# Reshaping a nanobody against a peptidyl-prolyl cis-trans isomerase

Target, a peptidyl-prolyl cis-trans isomerase: MPQAVLLQTNLGPITFELYDQHAPKTCRNFVELSKRGYYQGTVFHRIIADFMIQGGDPTGTGRGGTSIYGDRFEDEIHPELRFTGAGILAMANSGPNTNGSQFFITLAPTPHLERKHTIFGRVSSGMQVVQRLGAVATDAEDRPREEMKIIKASVVDV

Starting nanobody, numbered sequentially along its chain: EVQVVESGGGLVQPGGSLRLSCAASGFTFAFFRFKTAWYRQAPGNQHERVAIIKYNGTAYYPDSVKGRFTISRDNAKNTGYLQMNSLKSEDTAVYYCARELLWFIPYHEYTYWGQGTQVTVSS

Predicted structure:
């Protein structure tokens, strides 16, 4: 039962294919948060050109977000899933087994992140939107100077 | 066992120059990107950021040092630099290097601080 999530952003739509066989707990969290409207109105608070875009924090500060399992949950790192290119969907964290709601999408290969983050999906459509988000102007703290936000997240059938 | 070490401080006359270095070590991964910042603290004052350089080379300065201080880096040596020109007595402070490594994607900034290096500007 592969699931997909559609993010409608202020720069256009992004669709993710989820790896529910490799990261079932992580995918369930992302799907349920999307269904609940948890990501609606949240921002991409950290964008680093040629690296990744990061969001999924309802506070917008970079320090917030929880999971459907409570505050934090364990990693689901699979040796077959690697940071080999752009468009990889993975969880932000504060060290091992600290997943909440924050996620990132790669803009390039990121081999230094191997085994440090749960990979749970990929961009299946809208990579040009991801690239446009990744090219916006940012301040000294890598925050977009103009707000980049998720208007709505929804689960779609594939 | 990440270490950040500042060097290059000392005593200098007004109008003089110093170059501070910020060496980072203890990393086991070859593909690092750094954001480097310099802060200073004079006795009785809060920390003031005097320069920051992002991984892409873009640098920012407050008005108090703009045009006099230049931050730079050498990624091959894992070292950042602060060139301080036209020094004034008001620049007397302990200078701290702060480095953010792209080691993982944190919820919040992870910053490694050095122990500081004294800069004294007096005649």
């Amino acid at each position: 039962m592969p699931q997909a999530v559609l993010l409608q952003t202020n720069l256009g739509p992004i669709t993710f294919e989820l790896y529910d066989q490799h990261a079932p707990k992580t995918c369930r969290n992302f799907v349920e948060l999307s269904k609940r409207g948890y990501y609606q109105g949240t921002v991409f608070h950290r964008i680093i050109a040629d690296f990744m875009i990061q969001g999924g924090d309802p506070t917008g500060t970079g320090r917030g977000g929880t999971s459907i399992y409570g505050d934090r949950f364990e990693d689901e790192i699979h040796p077959e899933l690697r940071f080999t290119g752009a468009g990889i969907l993975a969880m932000a964290n504060s060290g091992p087994n600290t997943n909440g709601s924050q996620f990132f999408i790669t803009l390039a290969p990121t081999p230094h992140l191997e085994r440090k983050h749960t990979i749970f999906g990929r961009v299946s459509s809208g990579m040009q939107v991801v690239q446009r988000l990744g090219a916006v102007a940012t301040d000294a703290e890598d925050r977009p100077r103009e707000e980049m936000k998720i208007i709505k997240a929804s689960v779609v059938d594939v | 066992e990440v270490q950040v070490v500042e060097s290059g401080g000392g005593l200098v006359q007004p109008g003089g120059s110093l170059r501070l270095s910020c060496a980072a070590s203890g990393f086991t991964f070859a593909f690092f990107r750094f954001k480097t910042a310099w802060y200073r603290q004079a006795p009785g004052n809060q920390h003031e950021r005097v320069a920051i350089i992002k991984y892409n080379g873009t640098a920012y300065y407050p008005d108090s040092v703009k045009g006099r201080f230049t931050i730079s880096r050498d990624n091959a040596k894992n070292t950042g630099y602060l060139q301080m020109n036209s020094l004034k007595s008001e620049d007397t402070a302990v200078y701290y290097c702060a480095r953010e490594l792209l080691w993982f994607i944190p919820y919040h900034e992870y910053t490694y601080w050095g122990q500081g290096t004294q800069v004294t500007v007096s005649s």

All structures and binding outcomes here were computed, and none was measured in an experiment.

## The CDR3 loop and nearby CDR1

Round 1 put serine in place of the binder's Tyr107. Predicted affinity was about the same, and the starting design remained the running best. The tyrosine had rested against target Arg72, Ala92, Asn93 and Gln102 and made several hydrogen bonds, whereas serine held no lasting contact. Binder Ile105 picked up target Ala92, but the contacts did not explain why so much could be lost at so little cost.

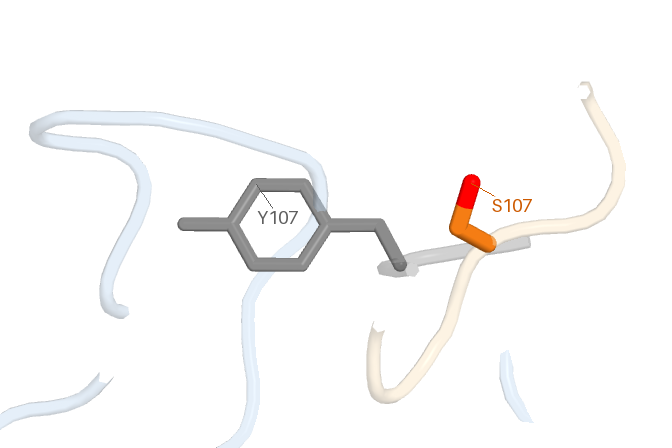
Serine in place of Tyr107, with the old binder laid onto the new pose: old side chain gray, new one orange, and target residues blue when close enough to draw, as none is here. Only one of the repeated predictions is pictured each time, with dashes for its possible hydrogen bonds; the text goes by what most predictions agree on, which may be fewer bonds.

Round 2 combined aspartate in place of Leu102 with tyrosine in place of Pro106. Computed binding went up, and this became the running best. Leucine had touched target Phe51 and bonded through its backbone to His112, contacts that binder Trp103 now took over. Aspartate formed a salt bridge with target Arg46, despite lying near the negative Asp142. Tyrosine only grazed the target, losing proline's backbone hydrogen bond to Gln54. The loop may have settled better, but neither swap could be credited alone.

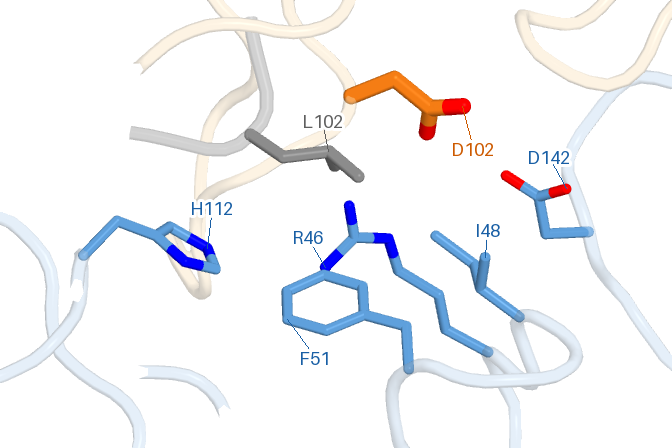
Aspartate in place of Leu102, with target Arg46, Ile48, Phe51, His112 and Asp142.

Round 3 tried leucine in place of Phe31 and serine in place of Trp103. The pair scored below the running best and was dropped. Position 31 only brushed target His112 with either residue. Serine kept the backbone hydrogen bond to His112 but lost tryptophan's side-chain bond to it and the contact with target Phe51, making the missing indole ring the likelier cause.

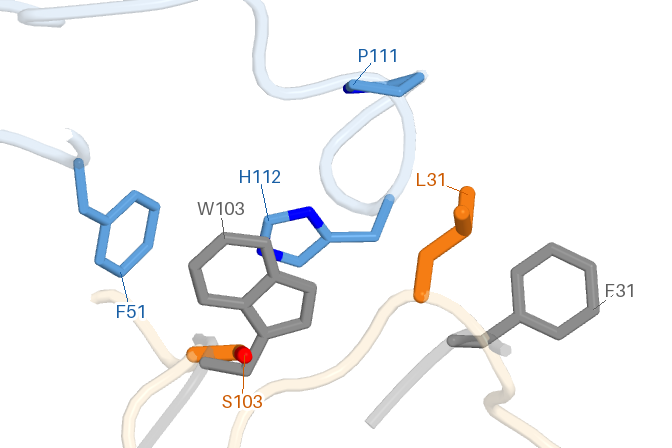
Serine in place of Trp103 and leucine in place of Phe31, with target Phe51, Pro111 and His112.

## Lys35 and the middle of CDR3

Round 4 introduced tyrosine in place of Lys35 and glycine in place of Tyr106. Predicted affinity was far lower, so neither was kept. Lysine had formed a salt bridge with target Asp142 and a hydrogen bond to the backbone of Ala140. The variant could not be placed reliably on the target, leaving its contacts unknown. Lost charge pairing and a floppier loop were both plausible causes.

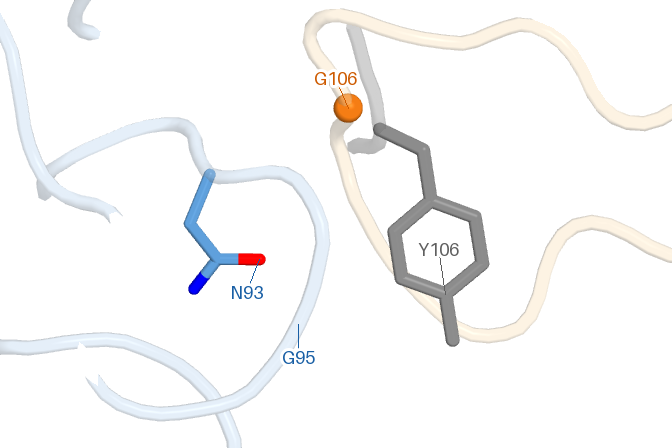
Glycine in place of Tyr106, with target Asn93 and Gly95.

Round 5 paired phenylalanine in place of Lys35 with serine in place of Ile105. Computed binding fell sharply, and the running best stood. Isoleucine had occupied a largely hydrophobic target pocket that included Phe51, Met52, Phe104, Leu113 and His117. Again no trustworthy binding arrangement emerged. A small polar serine would be expected to suit that pocket poorly, although the lysine's charge had disappeared too.

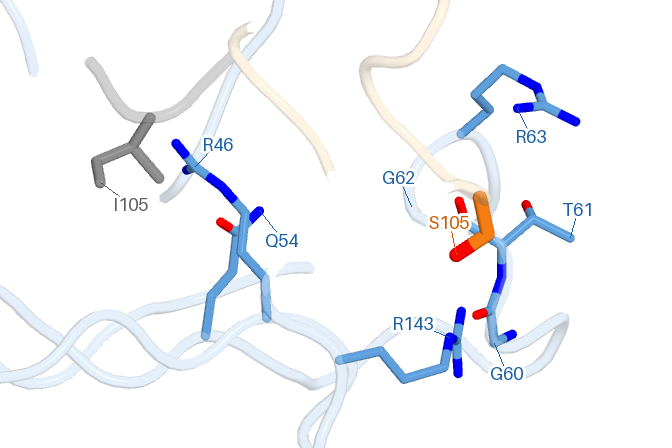
Serine in place of Ile105, with the variant laid onto the earlier pose near target residues including Arg46, Gln54 and Arg63.

## CDR2 and the target's acidic loop

Round 6 brought histidine in place of Tyr60 and tyrosine in place of Trp103. The variant scored far below the running best and was discarded. Histidine still lay against target Asp139 and Ala140 but lacked the hydrogen bond to the backbone of Thr138. The new tyrosine still met target Phe51 and His112, without tryptophan's side-chain bond to the latter. Preserving ring contacts was apparently insufficient, though each swap's share was unknown.

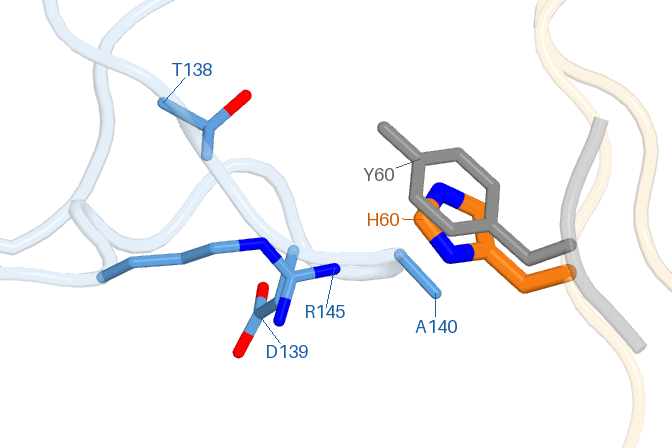
Histidine in place of Tyr60, with target Thr138, Asp139, Ala140 and Arg145.

In round 7, histidine in place of Lys54 was predicted to weaken binding and was not retained. Lysine had hydrogen-bonded to target Thr138 and the backbone of Asp139 while pairing with Asp142. Histidine engaged only Ala140. Being shorter and mostly uncharged, it probably could not serve this acidic loop as a long, positive side chain did.

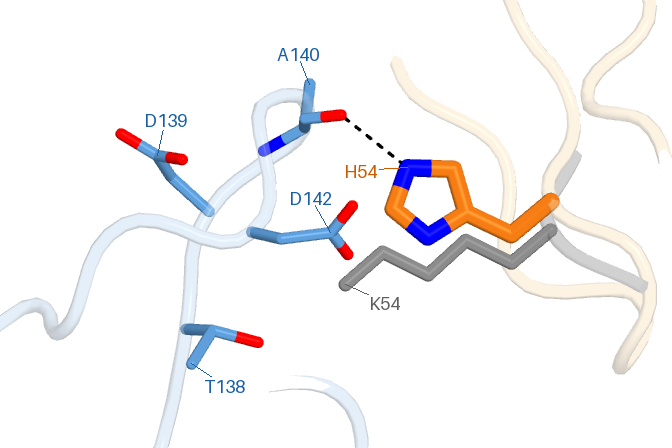
Histidine in place of Lys54, with target Thr138, Asp139, Ala140 and Asp142.

Round 8 tested serine in place of Lys54 with glycine in place of Tyr106. Computed binding went down steeply, and both were set aside. Serine reduced the lysine's network to a faint contact with target Asp142. Glycine gained a backbone hydrogen bond to target Gln54, while binder Trp103 lost its packing against His112. The drop exceeded that of round 7, perhaps because serine offered less than histidine, or because glycine loosened CDR3.

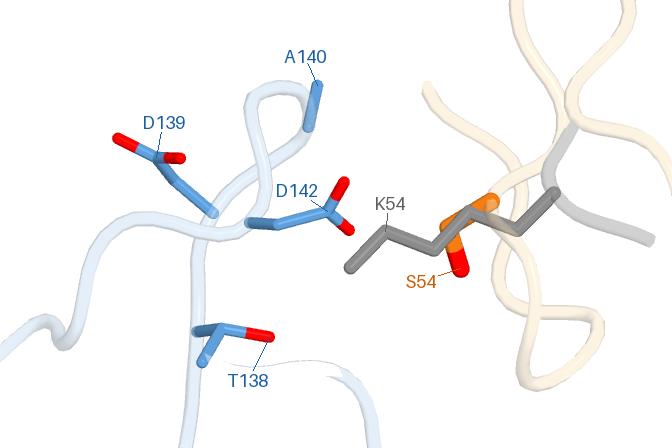
Serine in place of Lys54, with target Thr138, Asp139, Ala140 and Asp142.

## The hydrophobic pocket and its rim

Round 9 put asparagine in place of the binder's Phe104. Predicted affinity held level, so phenylalanine stayed. Its ring had leaned on target His112, Leu113 and Lys116, whereas asparagine kept only the backbone hydrogen bond to Arg46. The salt bridge from binder Asp102 also vanished, suggesting that neither it nor the ring was essential.

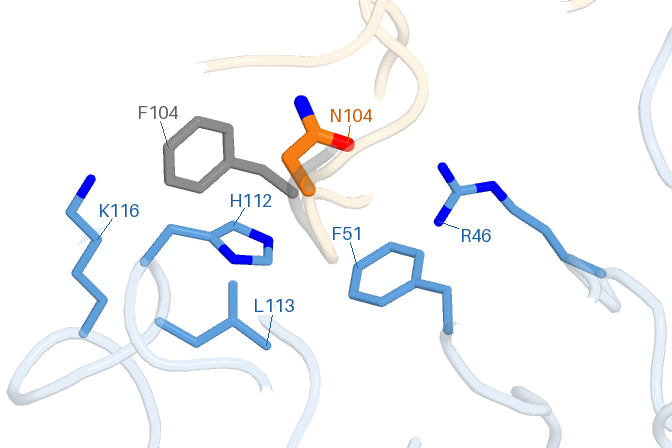
Asparagine in place of binder Phe104, with target Arg46, Phe51, His112, Leu113 and Lys116.

In round 10, proline in place of Ile105 was predicted to strengthen binding and joined the running best. Proline kept the backbone hydrogen bond with target Asn93 and the contacts with target Phe104, Leu113 and His117, but gave up Phe51, Met52, Gln54 and Ala92. Binder Tyr106 now reached His117. Proline's ring restricts the backbone and may have held the loop in a suitable shape. It is also the residue that enzymes of this class naturally recognize.

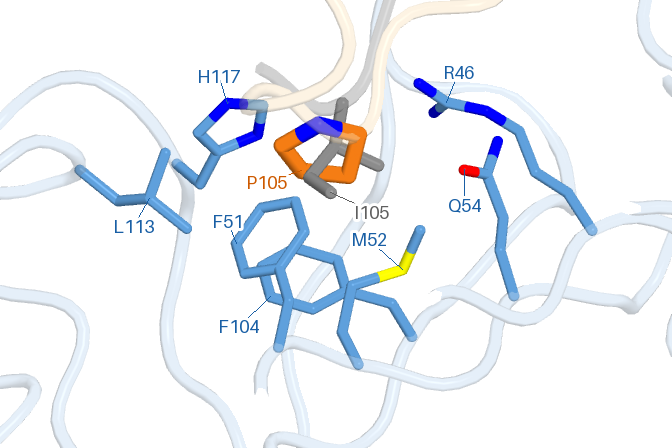
Proline in place of Ile105, with target residues including Phe51, Met52, Phe104, Leu113 and His117.

Round 11 tried tyrosine in place of Phe32. It scored alongside the running best and was not adopted. Phenylalanine had skimmed target His112, and tyrosine merely skimmed Lys116, so the added hydroxyl seemed to find no useful partner.

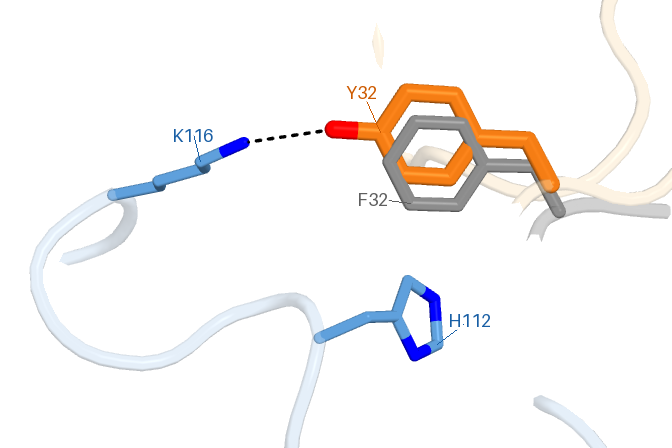
Tyrosine in place of Phe32, with target His112 and Lys116.

Round 12 combined tryptophan in place of Asp102 with histidine in place of Tyr106. Computed binding was essentially unchanged, and neither was carried forward. In the running best, Asp102 no longer paired with target Arg46 but still sat near Asp142. Tryptophan removed that like-charge encounter, lay against target Ile48 and Phe51, and bonded through its backbone to Arg46. Histidine retained a backbone bond to target Gln54 but lost His117. Gains and losses may have cancelled, or both may have been small.

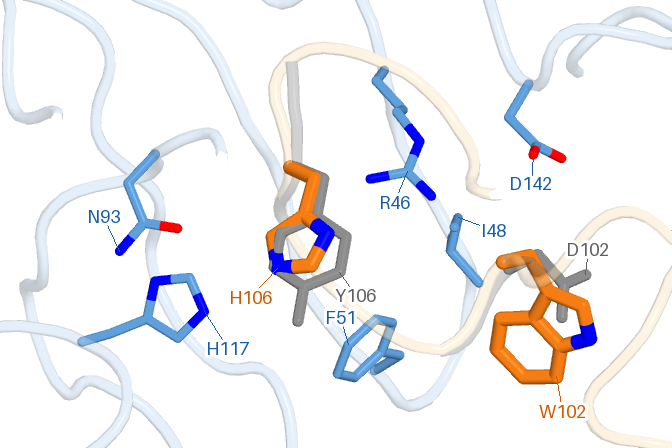
Tryptophan in place of Asp102 and histidine in place of Tyr106, with target Arg46, Ile48, Phe51, Asn93, His117 and Asp142.

Round 13 tested serine in place of Trp103 on its own. Predicted affinity was lower, and tryptophan remained. Serine preserved only the backbone bond to target His112, losing the side-chain bond and the packing against Phe51 and His112. Binder Lys35 also lost its bond to Ala140. This isolated swap supported the suspicion from round 3 that the indole mattered.

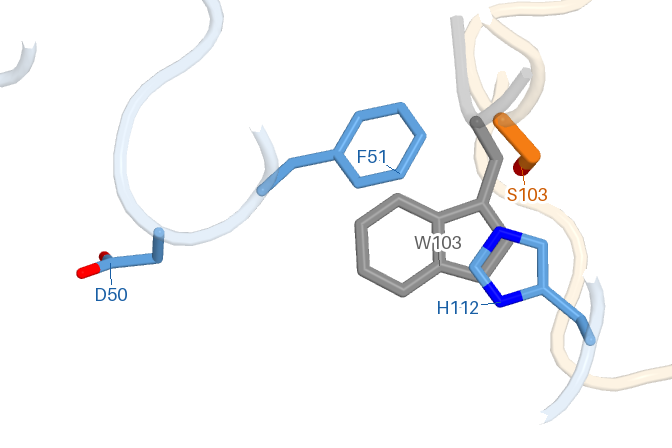
Serine in place of Trp103, with target Asp50, Phe51 and His112.

## Around the target's Asp142

In round 14, valine in place of Asp102 left computed binding about where it was, and the running best stood. Valine removed the negative charge near target Asp142 but made only glancing contact with it, Arg46, Ile48 and Phe51. Any repulsion from the aspartate therefore seemed minor.

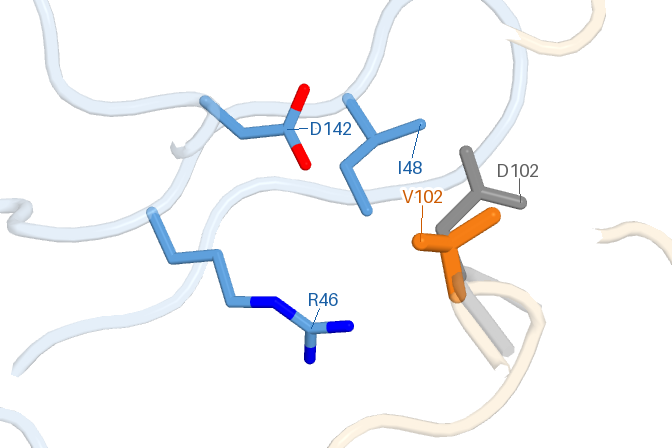
Valine in place of Asp102, with target Arg46, Ile48 and Asp142.

Round 15 paired tyrosine in place of Lys35 with phenylalanine in place of Tyr60. The variant scored below the running best and was dropped. Tyr35 touched and hydrogen-bonded to target Asp142, but lacked lysine's salt bridge and its bond to Ala140. Phe60 still met target Asp139 and Ala140, with no hydroxyl for the backbone of Thr138. The polar losses at either position could have been responsible.

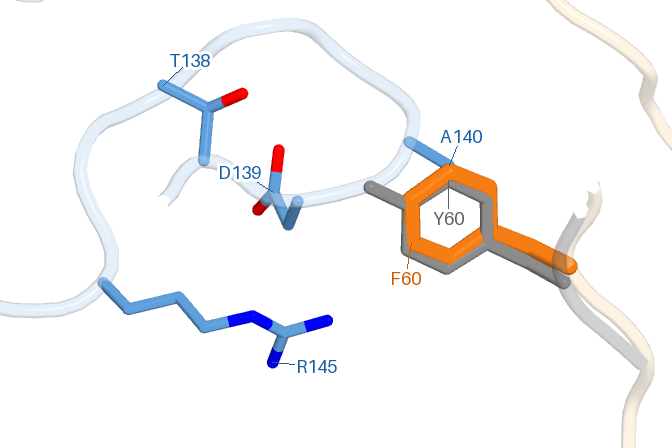
Phenylalanine in place of Tyr60, with target Thr138, Asp139, Ala140 and Arg145.

## The whole interface

The overall best was the round 10 design, with aspartate in place of Leu102, proline in place of Ile105 and tyrosine in place of Pro106. Its predicted affinity was far higher than the starting design's, and its interface was modelled with confidence.

Final nanobody: EVQVVESGGGLVQPGGSLRLSCAASGFTFAFFRFKTAWYRQAPGNQHERVAIIKYNGTAYYPDSVKGRFTISRDNAKNTGYLQMNSLKSEDTAVYYCARELDWFPYYHEYTYWGQGTQVTVSS

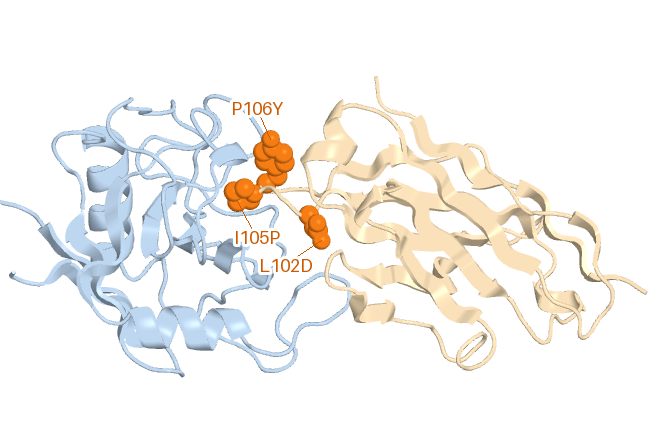
The final complex, with the target pale blue, the binder pale orange and the side chains that differ from the start as orange spheres.

The predictions favored a binder that gripped two regions. At the hydrophobic pocket, they preferred proline at binder position 105 and tryptophan at 103, whose ring both packed and hydrogen-bonded at the rim. At the target's acidic loop, they favored a long, positive lysine at 54, and probably lysine at 35 and tyrosine at 60, although those two were only changed in paired swaps.

Binder positions 32, 102, 104 and 107 tolerated the single swaps tried. The predictions argued against shrinking Trp103 or removing the positive charges facing target Asp142 and, less certainly, against serine at 105 or glycine at 106.